# Reading a nanobody interface on an excisionase

The target is an excisionase from Lactobacillales, or possibly one domain of it. The site of interest lies mostly in loops and mixes hydrophobic and polar side chains.

Target sequence: MQIEIKEKVDTGIWYRQISLTELFVGLSLATIKKYTTEMENLPQFQKGVLKPGHSITLVNYDTFLKFLVWKEENKYRR

The starting binder is a 120-residue nanobody: QVQLQESGGGSVQAGGSLRLSCVASGSTFGIVRMDWYRQAPGKQRELVAGITSDGSTSYGDFVKGRFTISRDNAKNTVYLQMDSLKPEDTAVYYCAAISALPGGGYIPYWGHGTQVTVSS

Here is the predicted structure of the unmutated complex.
Amino acid sequence: MQIEIKEKVDTGIWYRQISLTELFVGLSLATIKKYTTEMENLPQFQKGVLKPGHSITLVNYDTFLKFLVWKEENKYRR
Amino acid sequence: QVQLQESGGGSVQAGGSLRLSCVASGSTFGIVRMDWYRQAPGKQRELVAGITSDGSTSYGDFVKGRFTISRDNAKNTVYLQMDSLKPEDTAVYYCAAISALPGGGYIPYWGHGTQVTVSS
Repeated sequence: MQIEIKEKVDTGIWYRQISLTELFVGLSLATIKKYTTEMENLPQFQKGVLKPGHSITLVNYDTFLKFLVWKEENKYRR
Repeated sequence: QVQLQESGGGSVQAGGSLRLSCVASGSTFGIVRMDWYRQAPGKQRELVAGITSDGSTSYGDFVKGRFTISRDNAKNTVYLQMDSLKPEDTAVYYCAAISALPGGGYIPYWGHGTQVTVSS
């Protein structure tokens, strides 16, 4: 997985899914939505997803990064 | 930074009512929405209700018209009126304030929760 991560991001902050496409260059919005759904189904990652209203999903940056590392180690989408 | 103080929890019989309150203090000018979540033992935390700074409201599907969120902007306070309570509404109820940052990020602030117990 070739993803560019912008170095100025504060890891304690949450982002809308569309904003993650700017922070993780190489991930499409469709992929980020798919990954967010996967995270919601995994106990270790589900607390990094927050849906505070109808069309809004917030994702914790640090948790999302940990999910990406976990996913690369498992490579279940080859 | 934002502090949230919850009140109004307690025990009631099924069919009864409770009114929860949450007061926000501190650096509140960035708050774009306030929400109520709940968590019962062994269950995932779920959205109960939310209200944006412009007054738009949303509710979890299980609410089915029984709860009403409202706010008093002068007091930085949101309320959750809970009517027709059922035993399955028993949970810890958490207030959350979602603060927007310059540059597009968000910080959720959480209260410590208030217990709601509904007896059959």

Residues are numbered sequentially along each chain, not by an antibody scheme. Every structure and mutation effect here is inferred by computer modelling rather than measured. Each mutant is built on, and compared with, the current lead, which at first is the starting design.

## 1. Position 59

What does p.Tyr59Thr, a smaller side chain in CDR2, do?

Prediction: The mutation is tolerated, but not adopted. Neither residue touches the target consistently, which probably explains the lack of effect.

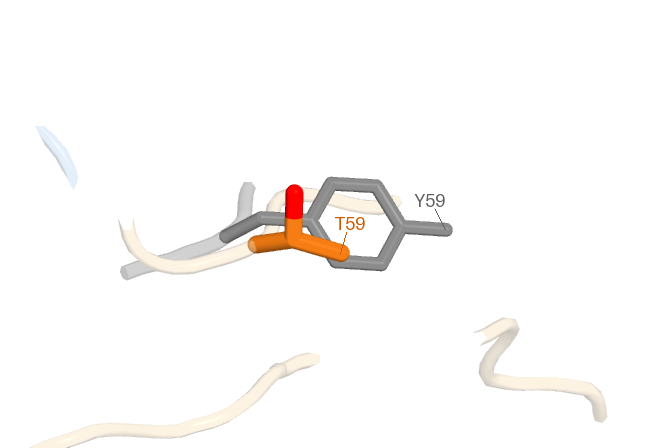
The p.Tyr59Thr site, with the old side chain gray and the new one orange; target residues, blue in these close-ups, are too distant to appear. Each close-up shows one of several predicted models, with close polar atoms joined by dashes; the text counts only contacts that most of the models share.

## 2. Positions 104 and 106

How does CDR3 fare with p.Gly104Phe and p.Tyr106Val together?

Prediction: The pair is damaging. In the current lead, Gly104 grazes target Tyr15, while Tyr106 forms a backbone-to-backbone hydrogen bond with target Trp14, hydrogen-bonds to Arg16 and rests against Leu58. The mutant cannot be placed reliably, so either added bulk at 104 or the lost ring at 106 could be responsible.

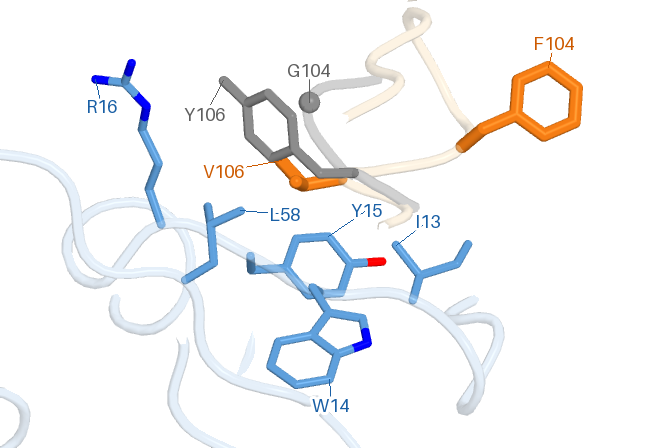
The p.Gly104Phe and p.Tyr106Val mutant laid onto the earlier pose, beside target Ile13, Trp14, Tyr15, Arg16 and Leu58.

## 3. Positions 35 and 101

What follows from p.Asp35Glu in CDR1 with p.Leu101Tyr in CDR3?

Prediction: By the model, this mutant is less likely to bind. Binder Asp35 lies against target Pro52, and binder Leu101 against target Ile13. Both replacements are larger, but with the resulting pose uncertain, neither can be singled out.

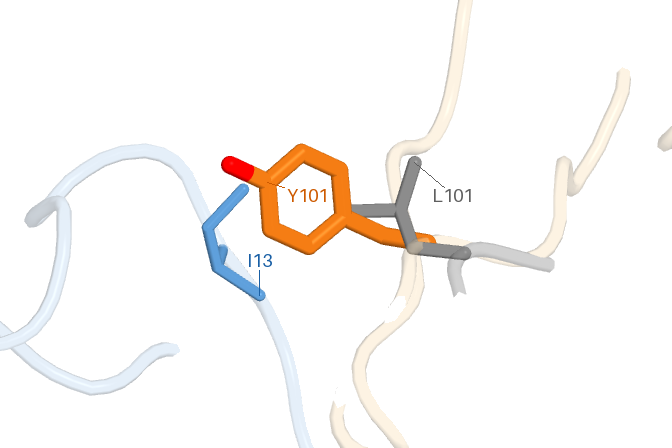
The p.Leu101Tyr mutation next to target Ile13.

## 4. Positions 101 and 108

And if CDR3 takes p.Leu101Val and p.Pro108Lys?

Prediction: The effect is negative. Binder Pro108 sits against target Trp14 and Leu50, a hydrophobic patch that may suit a charged lysine poorly. Valine could also fall short of target Ile13, and no dependable pose emerges to separate these explanations.

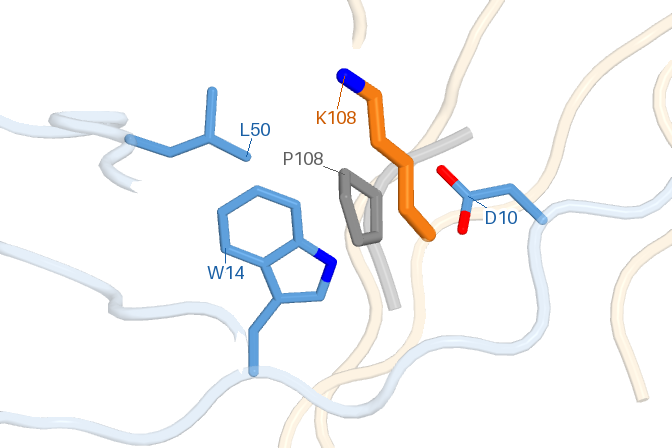
The p.Pro108Lys mutation with target Asp10, Trp14 and Leu50.

## 5. Position 101

How does a positive charge, p.Leu101Arg, fare in CDR3?

Prediction: It is tolerated, and the current lead stays. Arginine keeps leucine's contact with target Ile13, plausibly through the hydrocarbon stretch of its side chain.

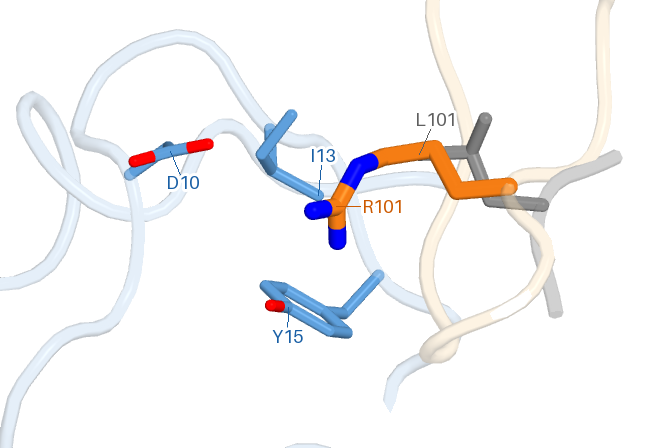
The p.Leu101Arg mutation among target Asp10, Ile13 and Tyr15.

## 6. Position 106

What happens when p.Tyr106Phe removes a hydroxyl from CDR3?

Prediction: The effect is neutral, so the mutation is not kept. The hydrogen bond to target Arg16 disappears, but the backbone bond to Trp14 remains and the ring nestles against Trp14, Arg16 and Leu58. This packing may offset the lost bond.

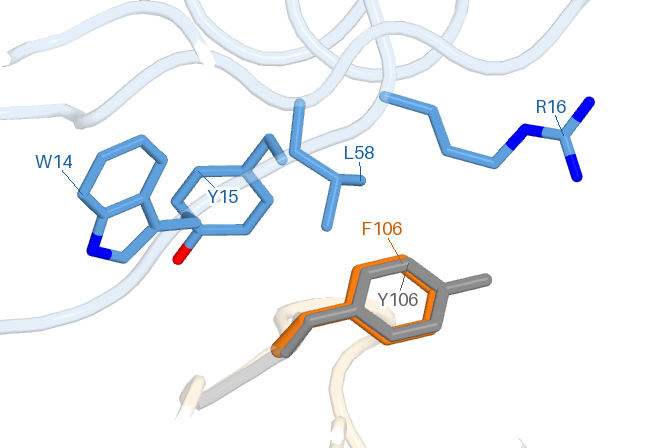
The p.Tyr106Phe mutation with target Trp14, Tyr15, Arg16 and Leu58.

## 7. Position 35

What does p.Asp35Glu do alone?

Prediction: It is damaging. Aspartate touches target Pro52, whereas the glutamate mutant has no trustworthy placement. Charge is unchanged, so the extra length is the likely problem. This mutation could by itself account for mutant 3's decline.

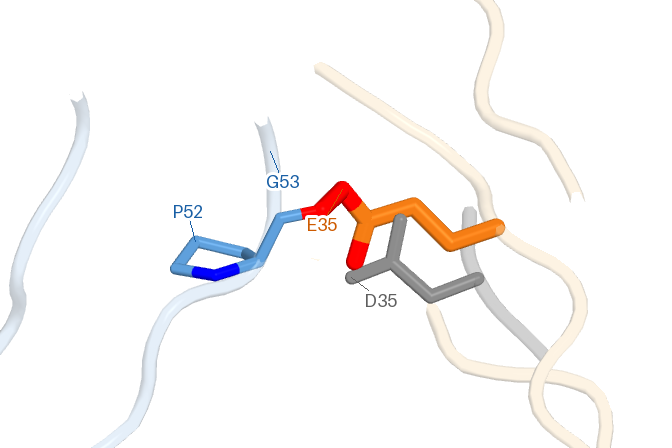
The p.Asp35Glu mutation near target Pro52 and Gly53.

## 8. Position 58

How does an acid in CDR2, p.Ser58Asp, affect the design?

Prediction: The mutation is advantageous, and this mutant becomes the current lead. Serine only brushes target Gly53 and His54; aspartate brushes these and Pro52, while framework Gln44 stops packing against target Gln46. A carboxylate may suit the histidine's neighborhood, but such light contacts do not clearly explain the gain.

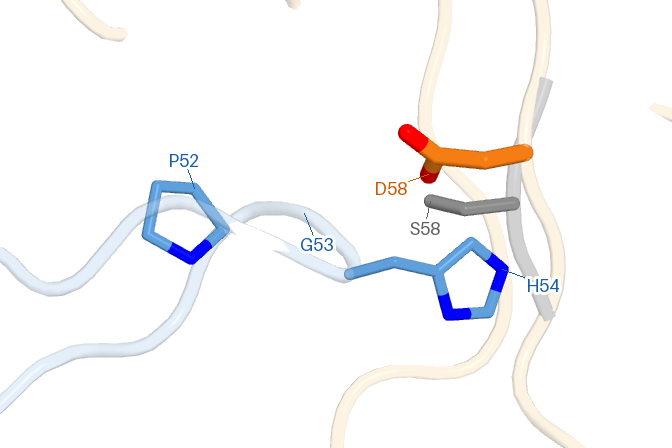
The p.Ser58Asp mutation beside target Pro52, Gly53 and His54.

## 9. Position 29

What comes of trading a CDR1 ring for a small polar group, p.Phe29Ser?

Prediction: The change is tolerated, and the current lead stands. Neither side chain has a lasting contact with the target, so there seems to be little at stake.

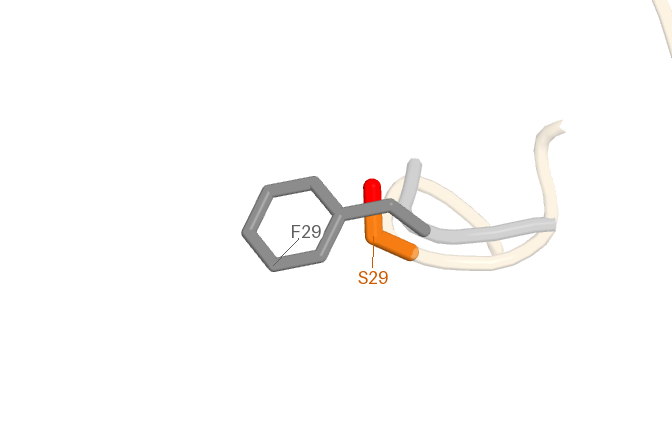
The p.Phe29Ser site, with no target residue near enough to draw.

## 10. Positions 33 and 99

What is the joint effect of p.Arg33Gly in CDR1 and p.Ser99Lys in CDR3?

Prediction: The effect is positive, and both enter the current lead. Arg33 touches target Pro52 and hydrogen-bonds to its backbone; glycine gives up both interactions. Position 99 has no persistent target contact before or after. However, binder Asp58 gains a hydrogen bond to the backbone of target His54. Removing arginine may let CDR2 settle closer, though neither mutation can be credited alone.

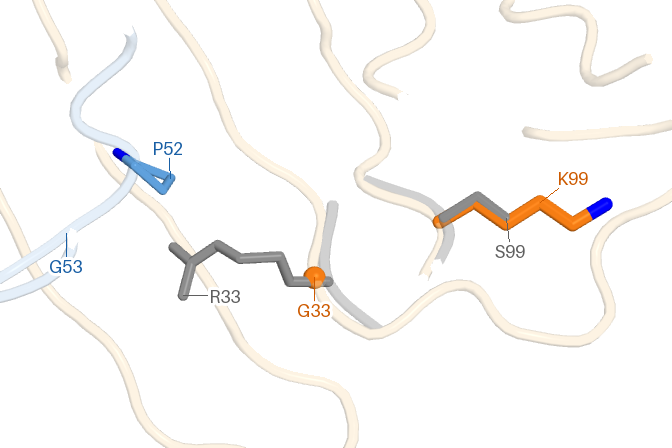
The p.Arg33Gly and p.Ser99Lys mutations, with target Pro52 and Gly53.

## 11. Position 108

How does p.Pro108Arg in CDR3 fare?

Prediction: It is severely damaging. Proline meets target Trp14 and Leu50, while the arginine mutant finds no convincing pose. As with lysine in mutant 4, a long, charged side chain may fit this patch badly, and the loop may miss proline's rigidity.

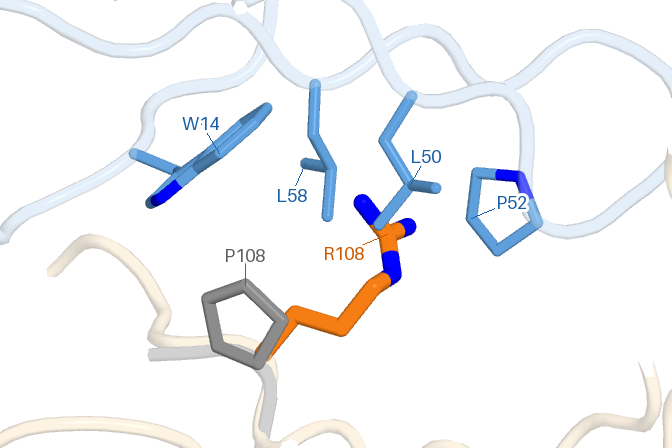
The p.Pro108Arg mutant laid onto the earlier pose, with target Trp14, Leu50, Pro52 and Leu58.

## 12. Positions 29 and 106

What happens when p.Phe29Ser and p.Tyr106Phe are combined?

Prediction: The model finds this mutant more likely to bind, and it becomes the current lead. Position 29 stays out of contact. Tyr106 already lacks its hydrogen bond to target Arg16 in this background, and phenylalanine keeps the same backbone bond to Trp14 and packing with Trp14, Arg16 and Leu58. The contacts do not explain the gain. Each mutation was neutral in an earlier lead, so the pairing or the background may matter.

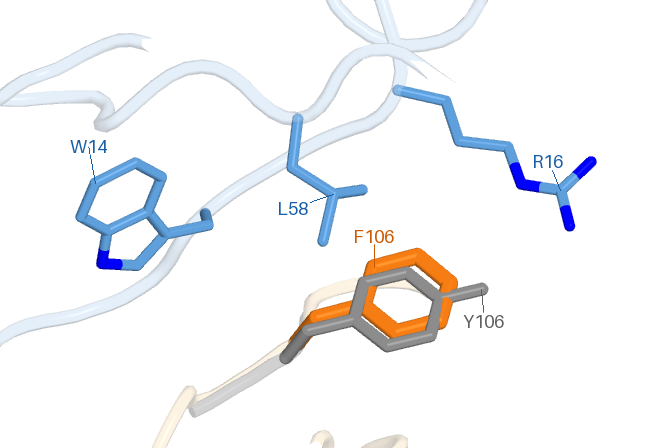
The p.Tyr106Phe mutation against target Trp14, Arg16 and Leu58.

## 13. Positions 35 and 108

What about hydrophobic replacements in CDR1 and CDR3, p.Asp35Val and p.Pro108Met?

Prediction: The effect is strongly negative. Val35 still meets target Pro52, and Met108 still meets target Trp14 and Leu50, so contacts alone give no explanation. Losing the carboxylate, the proline ring or both may be the cause.

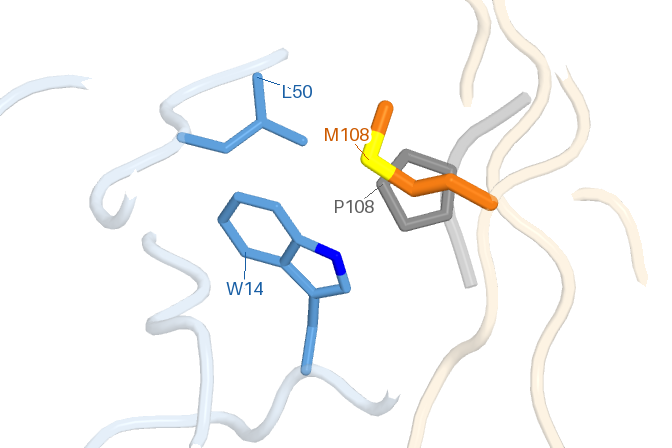
The p.Pro108Met mutation with target Trp14 and Leu50.

## 14. Position 106

How does an aliphatic side chain, p.Phe106Leu, compare in CDR3?

Prediction: This mutant is far less likely to bind, by the model. Leucine keeps the backbone bond to target Trp14 and the contact with Leu58, but no longer packs against Trp14 or Arg16. A flat aromatic ring, shared by tyrosine and phenylalanine, seems necessary to span these residues.

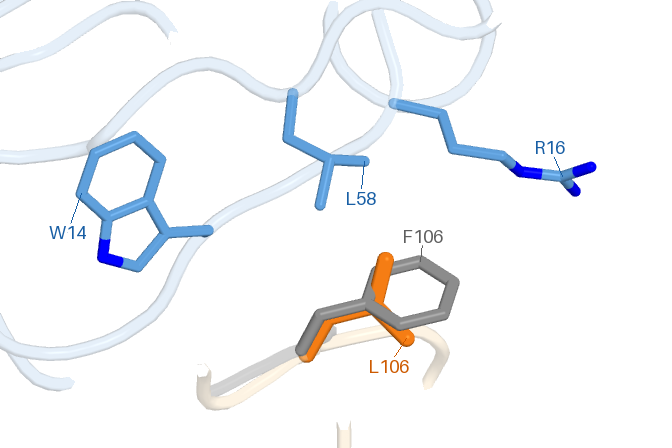
The p.Phe106Leu mutation among target Trp14, Arg16 and Leu58.

## 15. Position 33

What does a branched side chain in CDR1, p.Gly33Ile, do?

Prediction: It is advantageous and joins the current lead. Isoleucine leans on target Pro52, where glycine offers no stable contact. Binder Gln44 also gains a hydrogen bond to target Gln46, and the backbone of binder Ser56 gains one to target His54. A compact hydrophobic group probably complements the proline ring without arginine's length or charge.

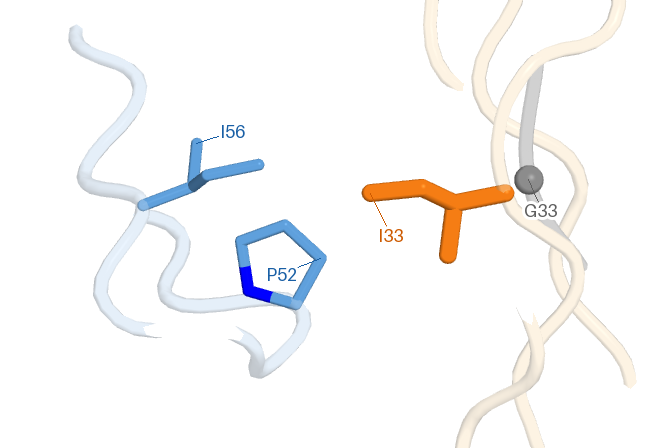
The p.Gly33Ile mutation beside target Pro52 and Ile56.

## 16. Position 52

What follows from p.Thr52Ile in CDR2?

Prediction: The mutation is highly damaging. Binder Thr52 lies against target His54, whereas isoleucine meets target Leu58 instead, and binder Phe106 loses its contact with target Arg16. The larger, nonpolar side chain appears to shift how the nanobody sits.

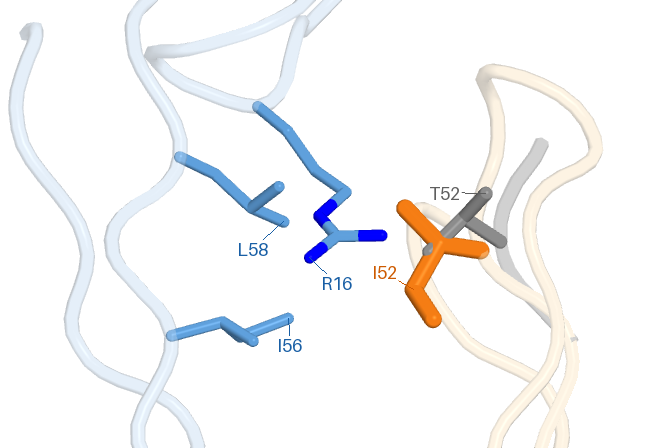
The p.Thr52Ile mutation, with the old binder laid onto the new pose, near target Arg16, Ile56 and Leu58.

## 17. Position 35

How does a large ring in CDR1, p.Asp35Trp, fare?

Prediction: The effect is negative. Tryptophan reaches target Leu50 as well as Pro52. Binder Leu47 and Ile98 pick up target Gly53 and Leu58, respectively, and binder Asp58 gains a hydrogen bond to target His54. Yet binder Tyr37 loses target Leu50, binder Thr52 loses target His54, and the bond from binder Gln44 to target Gln46 breaks. The bulk seems to displace more useful contacts than it creates.

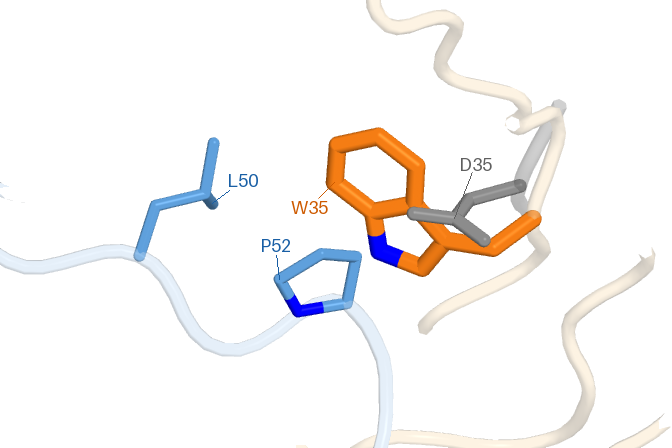
The p.Asp35Trp mutation with target Leu50 and Pro52.

## 18. Position 35

And a small polar residue there, p.Asp35Ser?

Prediction: It is very damaging. Serine swaps aspartate's packing against target Pro52 for a hydrogen bond to that residue's backbone, and binder Ile98 gains contacts with target Pro52 and Leu58. These changes do not readily explain so large a drop. Alongside the other replacements, it suggests that both the size and the charge of aspartate matter.

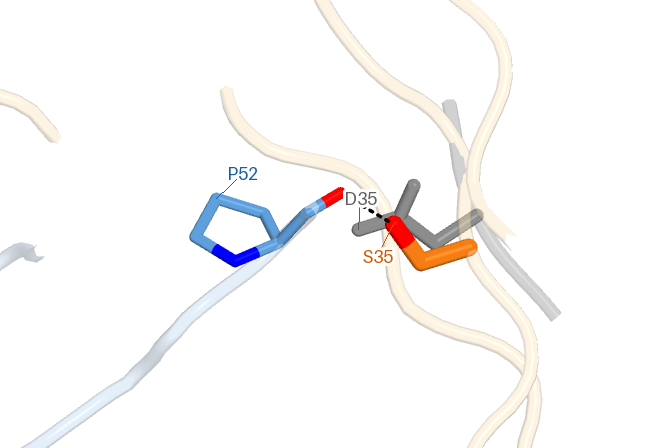
The p.Asp35Ser mutation next to target Pro52.

## The final design

Mutant 15 is the best overall, carrying p.Phe29Ser, p.Arg33Ile, p.Ser58Asp, p.Ser99Lys and p.Tyr106Phe. By the model it is far more likely to bind than the starting design, although confidence in its interface is only moderate.

Final sequence: QVQLQESGGGSVQAGGSLRLSCVASGSTSGIVIMDWYRQAPGKQRELVAGITSDGSTDYGDFVKGRFTISRDNAKNTVYLQMDSLKPEDTAVYYCAAIKALPGGGFIPYWGHGTQVTVSS

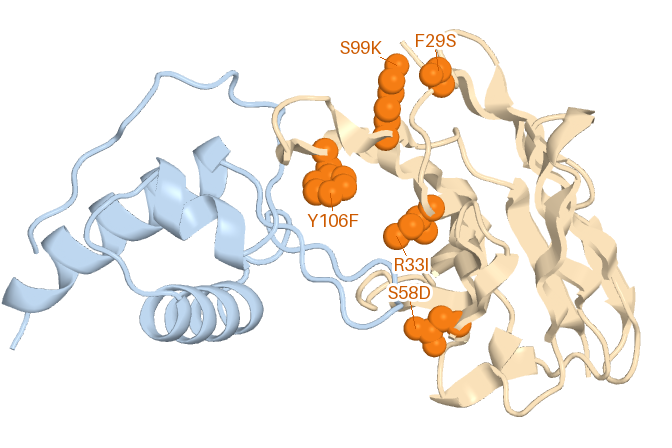
The whole final complex, with the target pale blue, the binder pale orange and side chains that differ from the start as orange spheres.

## What the predictions favor

In CDR3, the predictions favor an aromatic ring at 106, spanning target Trp14, Arg16 and Leu58 while its backbone bonds to Trp14. They also favor proline at 108, against target Trp14 and Leu50. Binder position 101 accepts leucine or arginine beside target Ile13.

Around target Pro52, they favor hydrophobic isoleucine at binder position 33 and specifically aspartate at 35. Near target Gly53 and His54, small polar CDR2 residues do well: Thr52, Ser56 and Asp58. The framework completes the modelled interface, with Tyr37 and Trp110 on target Leu50, Leu47 on target Pro52 and Gln44 bonded to target Gln46, though these positions are untested.

The predictions argue against losing the ring at binder position 106, putting a long, positively charged residue at 108, placing isoleucine at 52 or replacing Asp35, even when the substitute makes new contacts.